Mutating a helical minibinder against a cytokinin phosphoribohydrolase

The starting design is a 63-residue minibinder with two helices, the first of which lies along cytokinin riboside 5'-monophosphate phosphoribohydrolase from Breznakibacter xylanolyticus. Nothing here was tested at the bench, and both the structures and the effects on binding are model predictions.

Target sequence: MSHMHSSTPTVCVFCASSTRVSAEYTHAAQTLANILVNNGFGIRYGGGSVGLMGAIADTVLSRGGLITGIIPEFMVEREWQHPLVTNMMVVKTMAERKKLLIEGVAAIVTLPGSTGTLEELIEVISLKKLGQIDTPIIIINTNGFFNPLLEMLRRMVDEQFMPASDLTLYTVIDHPEQIIDAMAMTSVMQNEN

Starting binder sequence: SLEEENEELKVELIKTFAQLQALKASGDDSEAAKRMKKELKEMAQILAKRIKENEEKMEAAAQ

Co-folded model of the target and the binder:
Amino acid sequence: MSHMHSSTPTVCVFCASSTRVSAEYTHAAQTLANILVNNGFGIRYGGGSVGLMGAIADTVLSRGGLITGIIPEFMVEREWQHPLVTNMMVVKTMAERKKLLIEGVAAIVTLPGSTGTLEELIEVISLKKLGQIDTPIIIINTNGFFNPLLEMLRRMVDEQFMPASDLTLYTVIDHPEQIIDAMAMTSVMQNEN
Amino acid sequence: SLEEENEELKVELIKTFAQLQALKASGDDSEAAKRMKKELKEMAQILAKRIKENEEKMEAAAQ
Repeated sequence: MSHMHSSTPTVCVFCASSTRVSAEYTHAAQTLANILVNNGFGIRYGGGSVGLMGAIADTVLSRGGLITGIIPEFMVEREWQHPLVTNMMVVKTMAERKKLLIEGVAAIVTLPGSTGTLEELIEVISLKKLGQIDTPIIIINTNGFFNPLLEMLRRMVDEQFMPASDLTLYTVIDHPEQIIDAMAMTSVMQNEN
Repeated sequence: SLEEENEELKVELIKTFAQLQALKASGDDSEAAKRMKKELKEMAQILAKRIKENEEKMEAAAQ
């Protein structure tokens, strides 16, 4: 124990920058951030200042937590970066951004979002299917937002495009209050094999 | 309480796996890194076993 390295464990959060979504989505993002900070986790996110991204960052900063943004140059040129997140990594490509967002994190957590959020989620599911990562992937299904996606994934199994075991590559929870249990359970299950 | 202990153990388990993931991502293949990976895996197993044992005790007490 005394010889173990100590570092702040980090959770990657994928979410939207949309500003006009219902308060339920914003509240879930704030609750997630509070729980993670209260339990000693840092957050790694896309670096944005508005929408759910802003809600996450503002909440972490207000509680003195650790947050790191990974943002591409073109978004900085558009002044989309969060002005108060000082730990901001600027990258040249979206591929670099996605790699750095997930590298070495304790879990990947996805909140409701647009096509960019879905792209990020599907990529990490694919990487996990191919054995490139073994990181817990957790989907917070606020208001059933992801139900159409989950149905499509089940249809891929039903029509034989992938095995039923692929539905276990991710864990779905309805409320951010379940996040610690979901992260712990997923880590145990993955390491038993 | 066992419930409070388990909440702390779950967080510690998650942090232990996070340390293991960070070490894997570093690409450090030194003997020190290999020993640390083994120690982290062993710690995770101990934590997971303790959580399971405590859950069984809480289930037995609830009956």

On the binder's first helix, Ile14 sits against the target's Phe41, Ile180, Met183 and Ala184, and Phe17 lies over its Ser187 and Asn191. Binder Val11 meets target Asn39, whose backbone also hydrogen bonds to binder Lys15, while Ala18 rests on the target's Ala106. Toward either end, binder Lys10 and Lys24 form salt bridges with target Asp181 and Asp134, respectively. From the second helix, Met36 and Leu40 reach the target's Met4. Each variant mutates the binder and is compared with the working design, meaning the best one so far.

The first variant changes lysine 24 to arginine, and predicted affinity holds steady. Arginine keeps the salt bridge to Asp134, in a target loop, and adds a hydrogen bond to the target's Asn191. Exposed hydrogen bonds compete with water, which may be why this one brings no gain. Lysine stays.

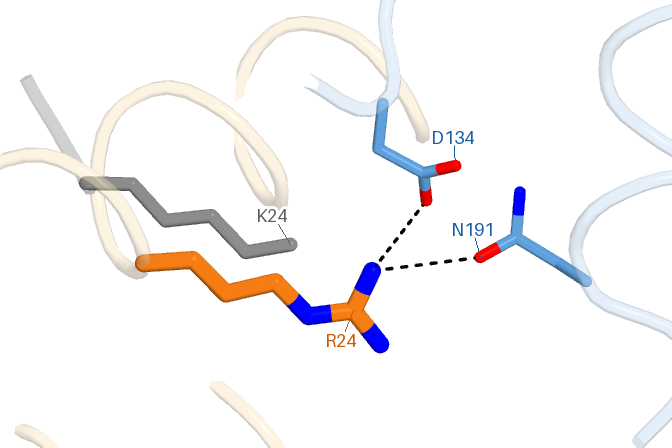
Lysine 24 to arginine near target Asp134 and Asn191, with the old side chain gray, the new one orange and target residues blue. Here and below, any dashes link polar atoms that lie close in one sampled model; only those that persist from model to model count as bonds in the text.

Changing lysine 24 to histidine also scores level with the working design. Histidine is shorter and mostly uncharged, and it only grazes the target's Asp134. The salt bridge disappears at no evident cost, suggesting that it is not essential here. The mutation is not kept.

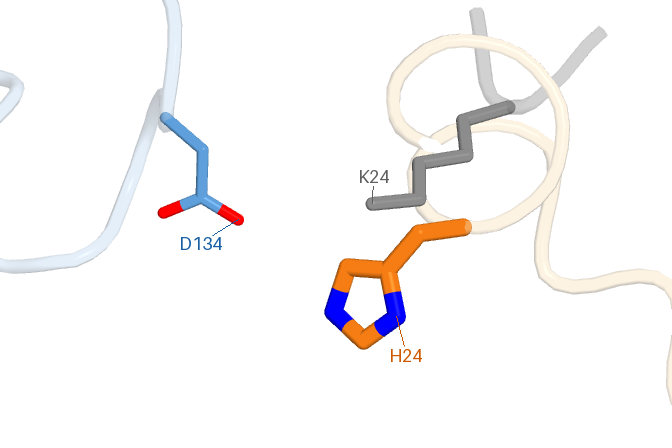
Lysine 24 to histidine beside target Asp134.

Methionine 43 to leucine, in the second helix, leaves predicted binding unchanged. Neither side chain makes lasting contact with the target, so this exchange of hydrophobic residues has little to alter at the interface. Methionine remains.

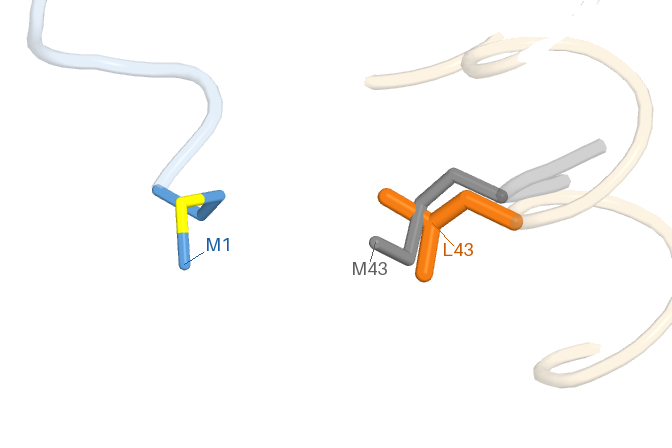
Methionine 43 to leucine, shown with target Met1.

Alanine 48 to lysine, further along that helix, comes out ahead in the prediction. Alanine just brushes the target's Val188, and lysine brushes both Val188 and Met189. Meanwhile, binder Leu13 settles against target Ala184, and Phe17 trades the target's Asn191 for Pro136. Lysine finds no salt bridge, so the benefit may come from its longer reach or from the adjusted fit of the first helix. Lys48 joins the working design.

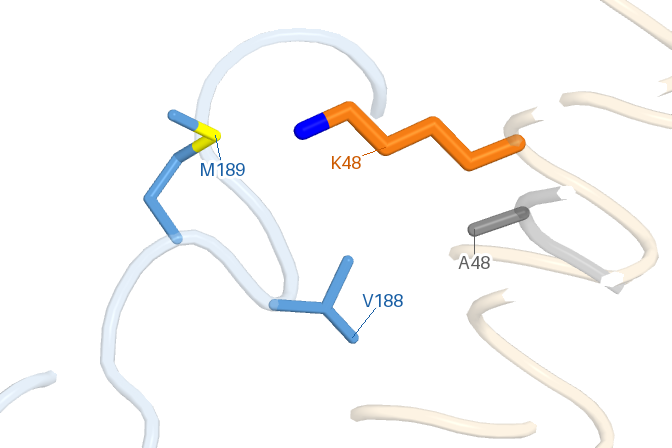
Alanine 48 to lysine near target Val188 and Met189.

With phenylalanine 17 changed to leucine, predicted affinity falls. The ring spans the target's Pro136 and Ser187, whereas leucine reaches only Ser187. The binder shifts, picking up some contacts but losing others, including Leu13 against target Ala184 and the hydrogen bond from Gln21 to target Asp134. A broad aromatic face seems to cover this surface better than a smaller, branched side chain, and Phe17 stays.

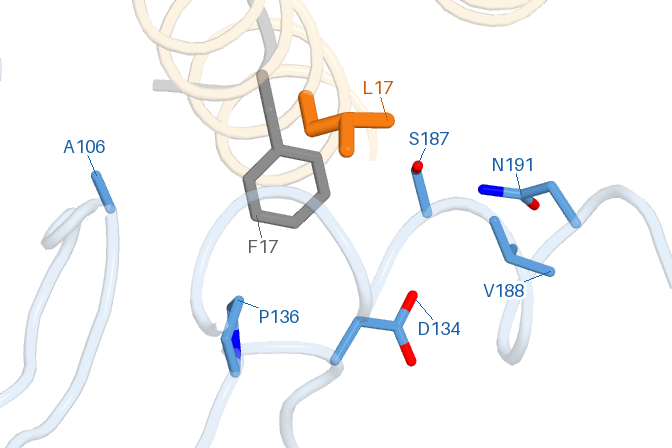
Phenylalanine 17 to leucine among target residues including Pro136, Ser187 and Asn191.

The next variant combines valine 11 to leucine, isoleucine 14 to tryptophan and lysine 48 to methionine, and it scores far below the working design. The model cannot place this binder reliably, so there are no new contacts to interpret. Tryptophan may be too bulky for the spot Ile14 fills between the target's Phe41 and the helix bearing Met183, but the three mutations cannot be separated. All are dropped.

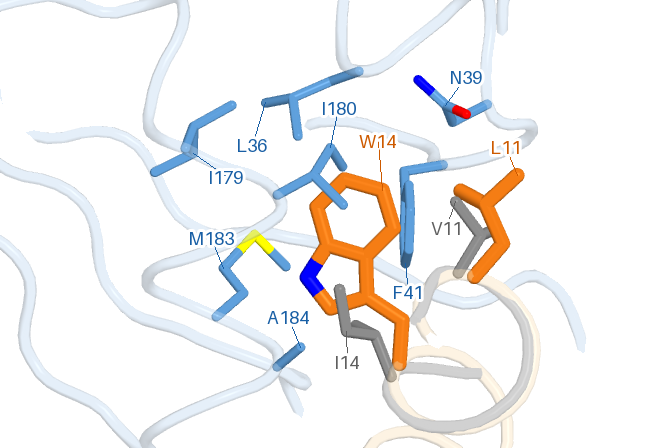
Isoleucine 14 to tryptophan and valine 11 to leucine, laid onto the earlier design's pose near target Asn39, Phe41, Ile180 and Met183.

Lysine 24 to glutamine is predicted to diminish binding. The salt bridge to target Asp134 goes, and glutamine finds no regular partner. The binder also moves, losing the Lys15 hydrogen bond to target Asn39 and the contact of Phe17 with target Pro136. Histidine gave up the same salt bridge harmlessly, though before Lys48 was introduced, so the repositioning may matter more than the missing charge. Lys24 is retained.

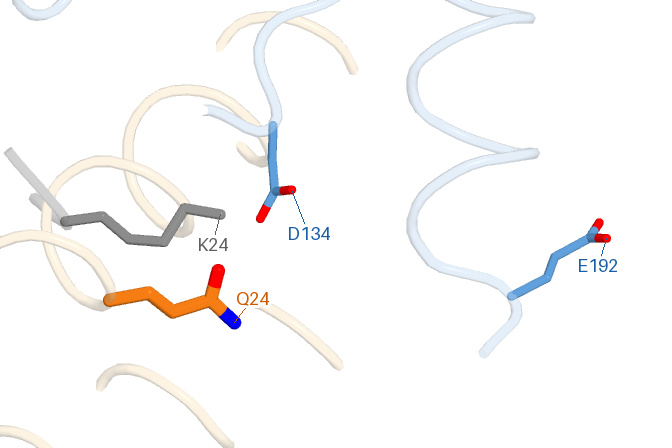
Lysine 24 to glutamine, with target Asp134 and Glu192.

Lysine 52 to glutamine makes no real difference to the prediction. This second-helix position stays clear of the target with either residue. A new contact between binder Lys41 and target Met189 does not move the result, and the working design stands.

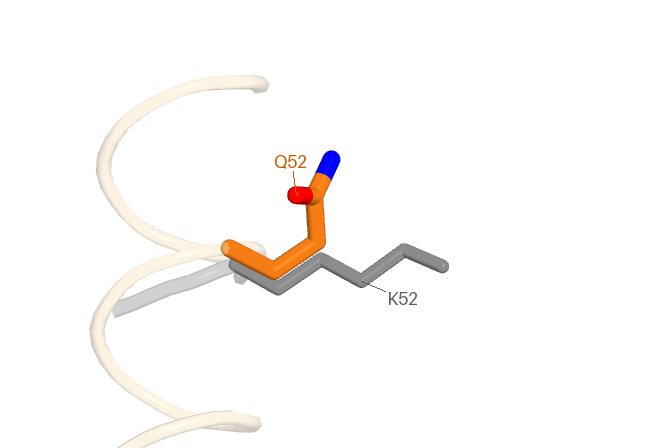
Lysine 52 to glutamine, with no target residue close enough to draw.

Three mutations together, isoleucine 14 to valine, phenylalanine 17 to valine and glutamine 21 to valine, come out far behind in the prediction. On the target, position 14 loses Ile180, position 17 loses Pro136, and position 21 gives up hydrogen bonds to Asp134 and Thr135. The binder shifts and its Lys24 salt bridge breaks. Valine is smaller than each residue it replaces and favors helices less, so both lost coverage and a weaker helix could contribute. None is carried forward.

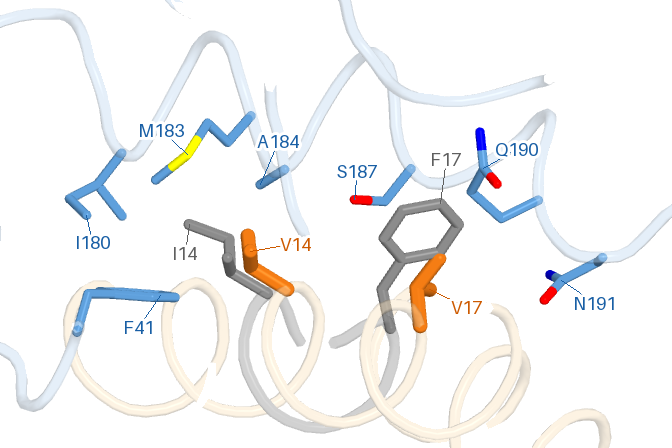
Isoleucine 14 to valine and phenylalanine 17 to valine, facing target Phe41, Ile180, Met183, Ala184 and Ser187.

Alanine 18 to tryptophan is predicted to boost binding. Alanine touches the target's Pro9 and Ala106, and tryptophan keeps both, extends to Thr8 and hydrogen bonds to the backbone of Gly104. These loops appear to have room for an indole, which offers a wide nonpolar face along with an NH donor. The binder resettles, with Val11 gaining target Phe41 while Lys15 loses both Phe41 and its hydrogen bond to Asn39. Trp18 enters the working design.

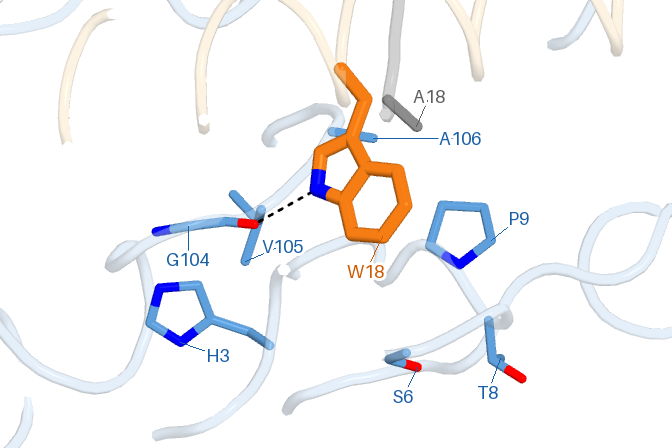
Alanine 18 to tryptophan among target Thr8, Pro9, Gly104 and Ala106.

Predicted affinity falls for a variant carrying lysine 10 to alanine, tryptophan 18 to glycine and glutamine 21 to asparagine. Ala10 cannot form the salt bridge to target Asp181, and Gly18 only skims the loop that tryptophan covered. Asn21 gains a hydrogen bond to the target's Val105 backbone, and binder Lys15 recovers its contacts as the pose changes, but this evidently does not compensate. Losing the indole fits the previous result, although its share of the cost is unknown. The variant is set aside.

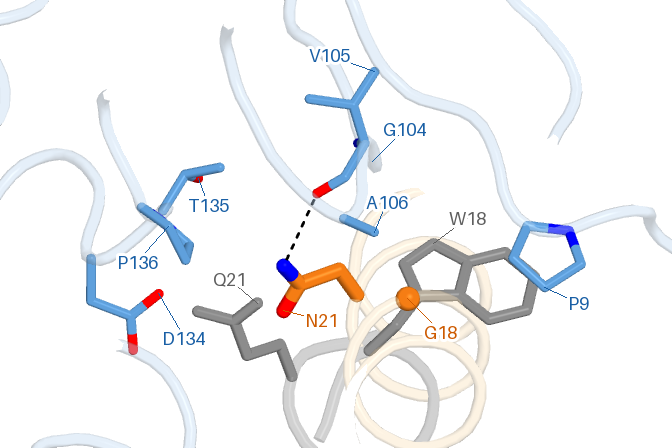
Tryptophan 18 to glycine and glutamine 21 to asparagine near target Pro9, Gly104, Val105 and Ala106.

Combining glutamate 7 to threonine, alanine 22 to asparagine and lysine 48 to isoleucine scores above the working design. Glu7 lies against target Ile180 but puts its negative charge near Asp181, while neutral threonine touches Asn39 and Ile180 only lightly. Position 22 exchanges a faint contact with target Met4 for one with Gly104. Ile48 rests on target Val188, as lysine by now does, but with a wholly nonpolar side chain. Relief of charge repulsion and a better hydrophobic match are both plausible, and neither is tested alone. All three mutations are adopted.

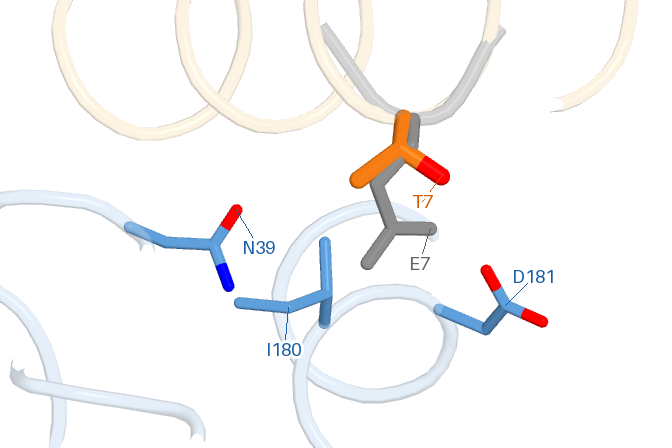
Glutamate 7 to threonine near target Asn39, Ile180 and Asp181.

Leucine 13 to glycine comes out behind in the prediction. Leucine makes only glancing contact with the target's Ala184 and Val188, and glycine makes none that lasts. Binder Lys10 also packs less closely against target Asp181. Since glycine tends to destabilize helices, the cost may reflect a looser binding helix as well as the missing side chain. Leu13 stays.

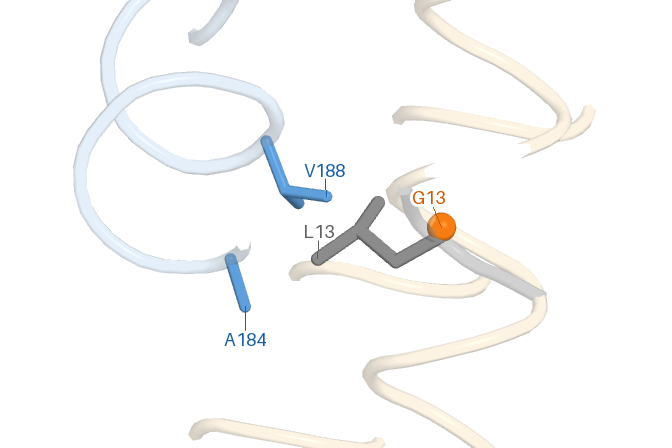
Leucine 13 to glycine opposite target Ala184 and Val188.

Lysine 52 to glutamine, tried on the current working design, again leaves predicted affinity where it was. Neither residue engages the target, in keeping with the earlier result, and lysine remains.

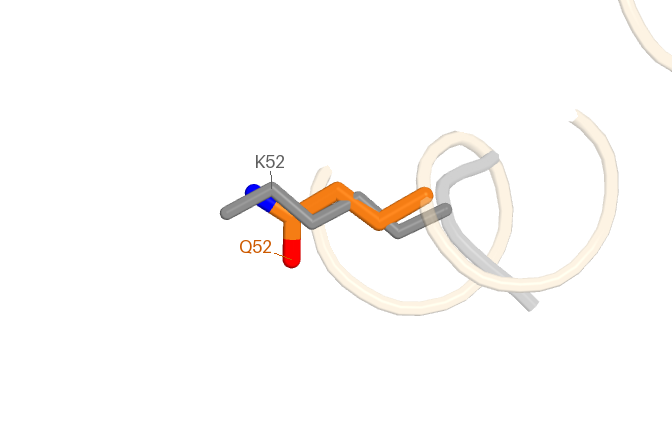
Lysine 52 to glutamine on the updated binder, with no target residue near enough to show.

A variant with valine 11 to threonine, leucine 13 to methionine and phenylalanine 17 to tyrosine scores about even. Thr11 keeps the target's Asn39 and Phe41 but loses Ile180, while Met13 sits more firmly on Ala184 and Val188. Tyr17 loses target Val188 and hydrogen bonds to Glu192, which binder Gln45 and Ile48 now contact too. Gains and losses may cancel, or each may be small. The working design is unchanged.

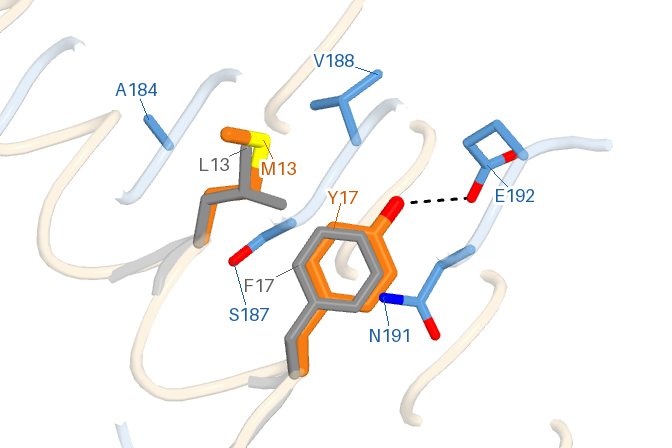
Phenylalanine 17 to tyrosine and leucine 13 to methionine along target Ala184, Ser187, Val188, Asn191 and Glu192.

Lysine 34 to glutamine has no clear effect on predicted binding. It removes a second-helix charge at a position that holds no contact with the target either way, and it is not kept.

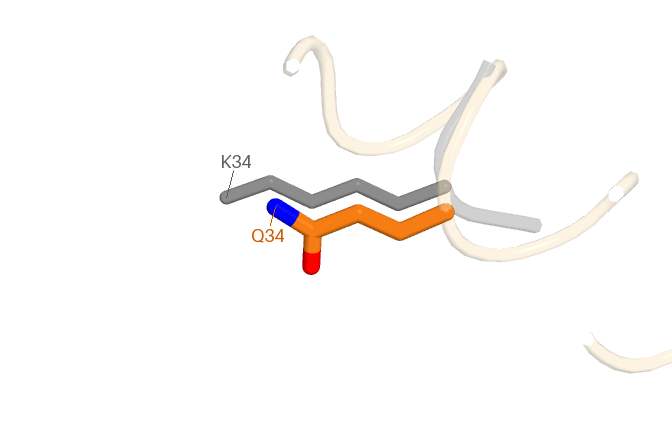
Lysine 34 to glutamine, with no target residue within drawing range.

Arginine 50 to lysine is likewise neutral in the prediction. The positive charge is preserved and both side chains stay off the interface, so Arg50 is left in place.

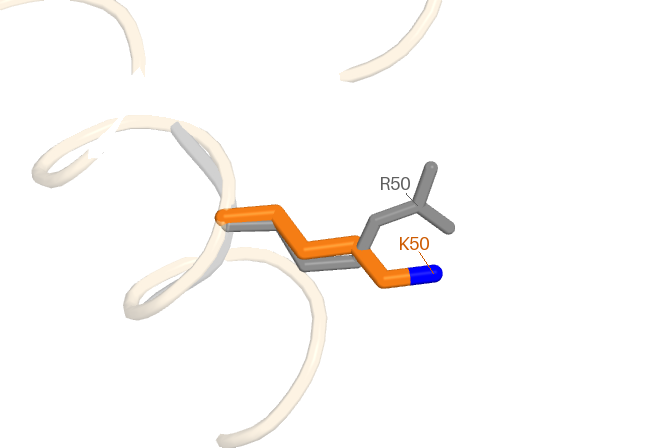
Arginine 50 to lysine, with no target residue close enough to appear.

The best design overall carries glutamate 7 to threonine, alanine 18 to tryptophan, alanine 22 to asparagine and alanine 48 to isoleucine, the last by way of lysine. It scores far above the start in the prediction, and its interface is modelled with confidence.

Final binder sequence: SLEEENTELKVELIKTFWQLQNLKASGDDSEAAKRMKKELKEMAQILIKRIKENEEKMEAAAQ

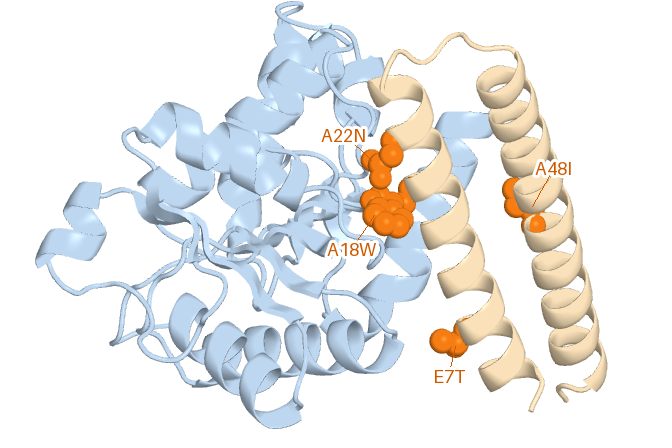
The final complex, with the target pale blue, the binder pale orange and side chains that differ from the start as orange spheres.

For this target, the predictions favor an intact helix with nonpolar side chains sized to each patch. Binder Val11 and Ile14 cover the area around target Phe41, with Ile14 reaching Met183 and Ala184. Position 17 favors an aromatic ring over target Ser187, Val188 and Asn191. Position 18 favors tryptophan, which lies across target Ser7 to Pro9 and Ala106 and bonds to the Gly104 backbone. The second helix contributes Ile48 against target Val188. Near target Asp181, the favored arrangement is a positive Lys10 and a neutral residue at 7, though neither is tested alone.

The predictions argue against glycine at binder position 13, a smaller aliphatic residue at 17 and glutamine at 24. They also suggest caution about resizing Ile14, although that evidence comes only from combined mutations. Extra polar contacts toward target Asn191 and Glu192 bring no net predicted gain, nor do the mild substitutions at binder positions 34, 43, 50 and 52, away from the interface.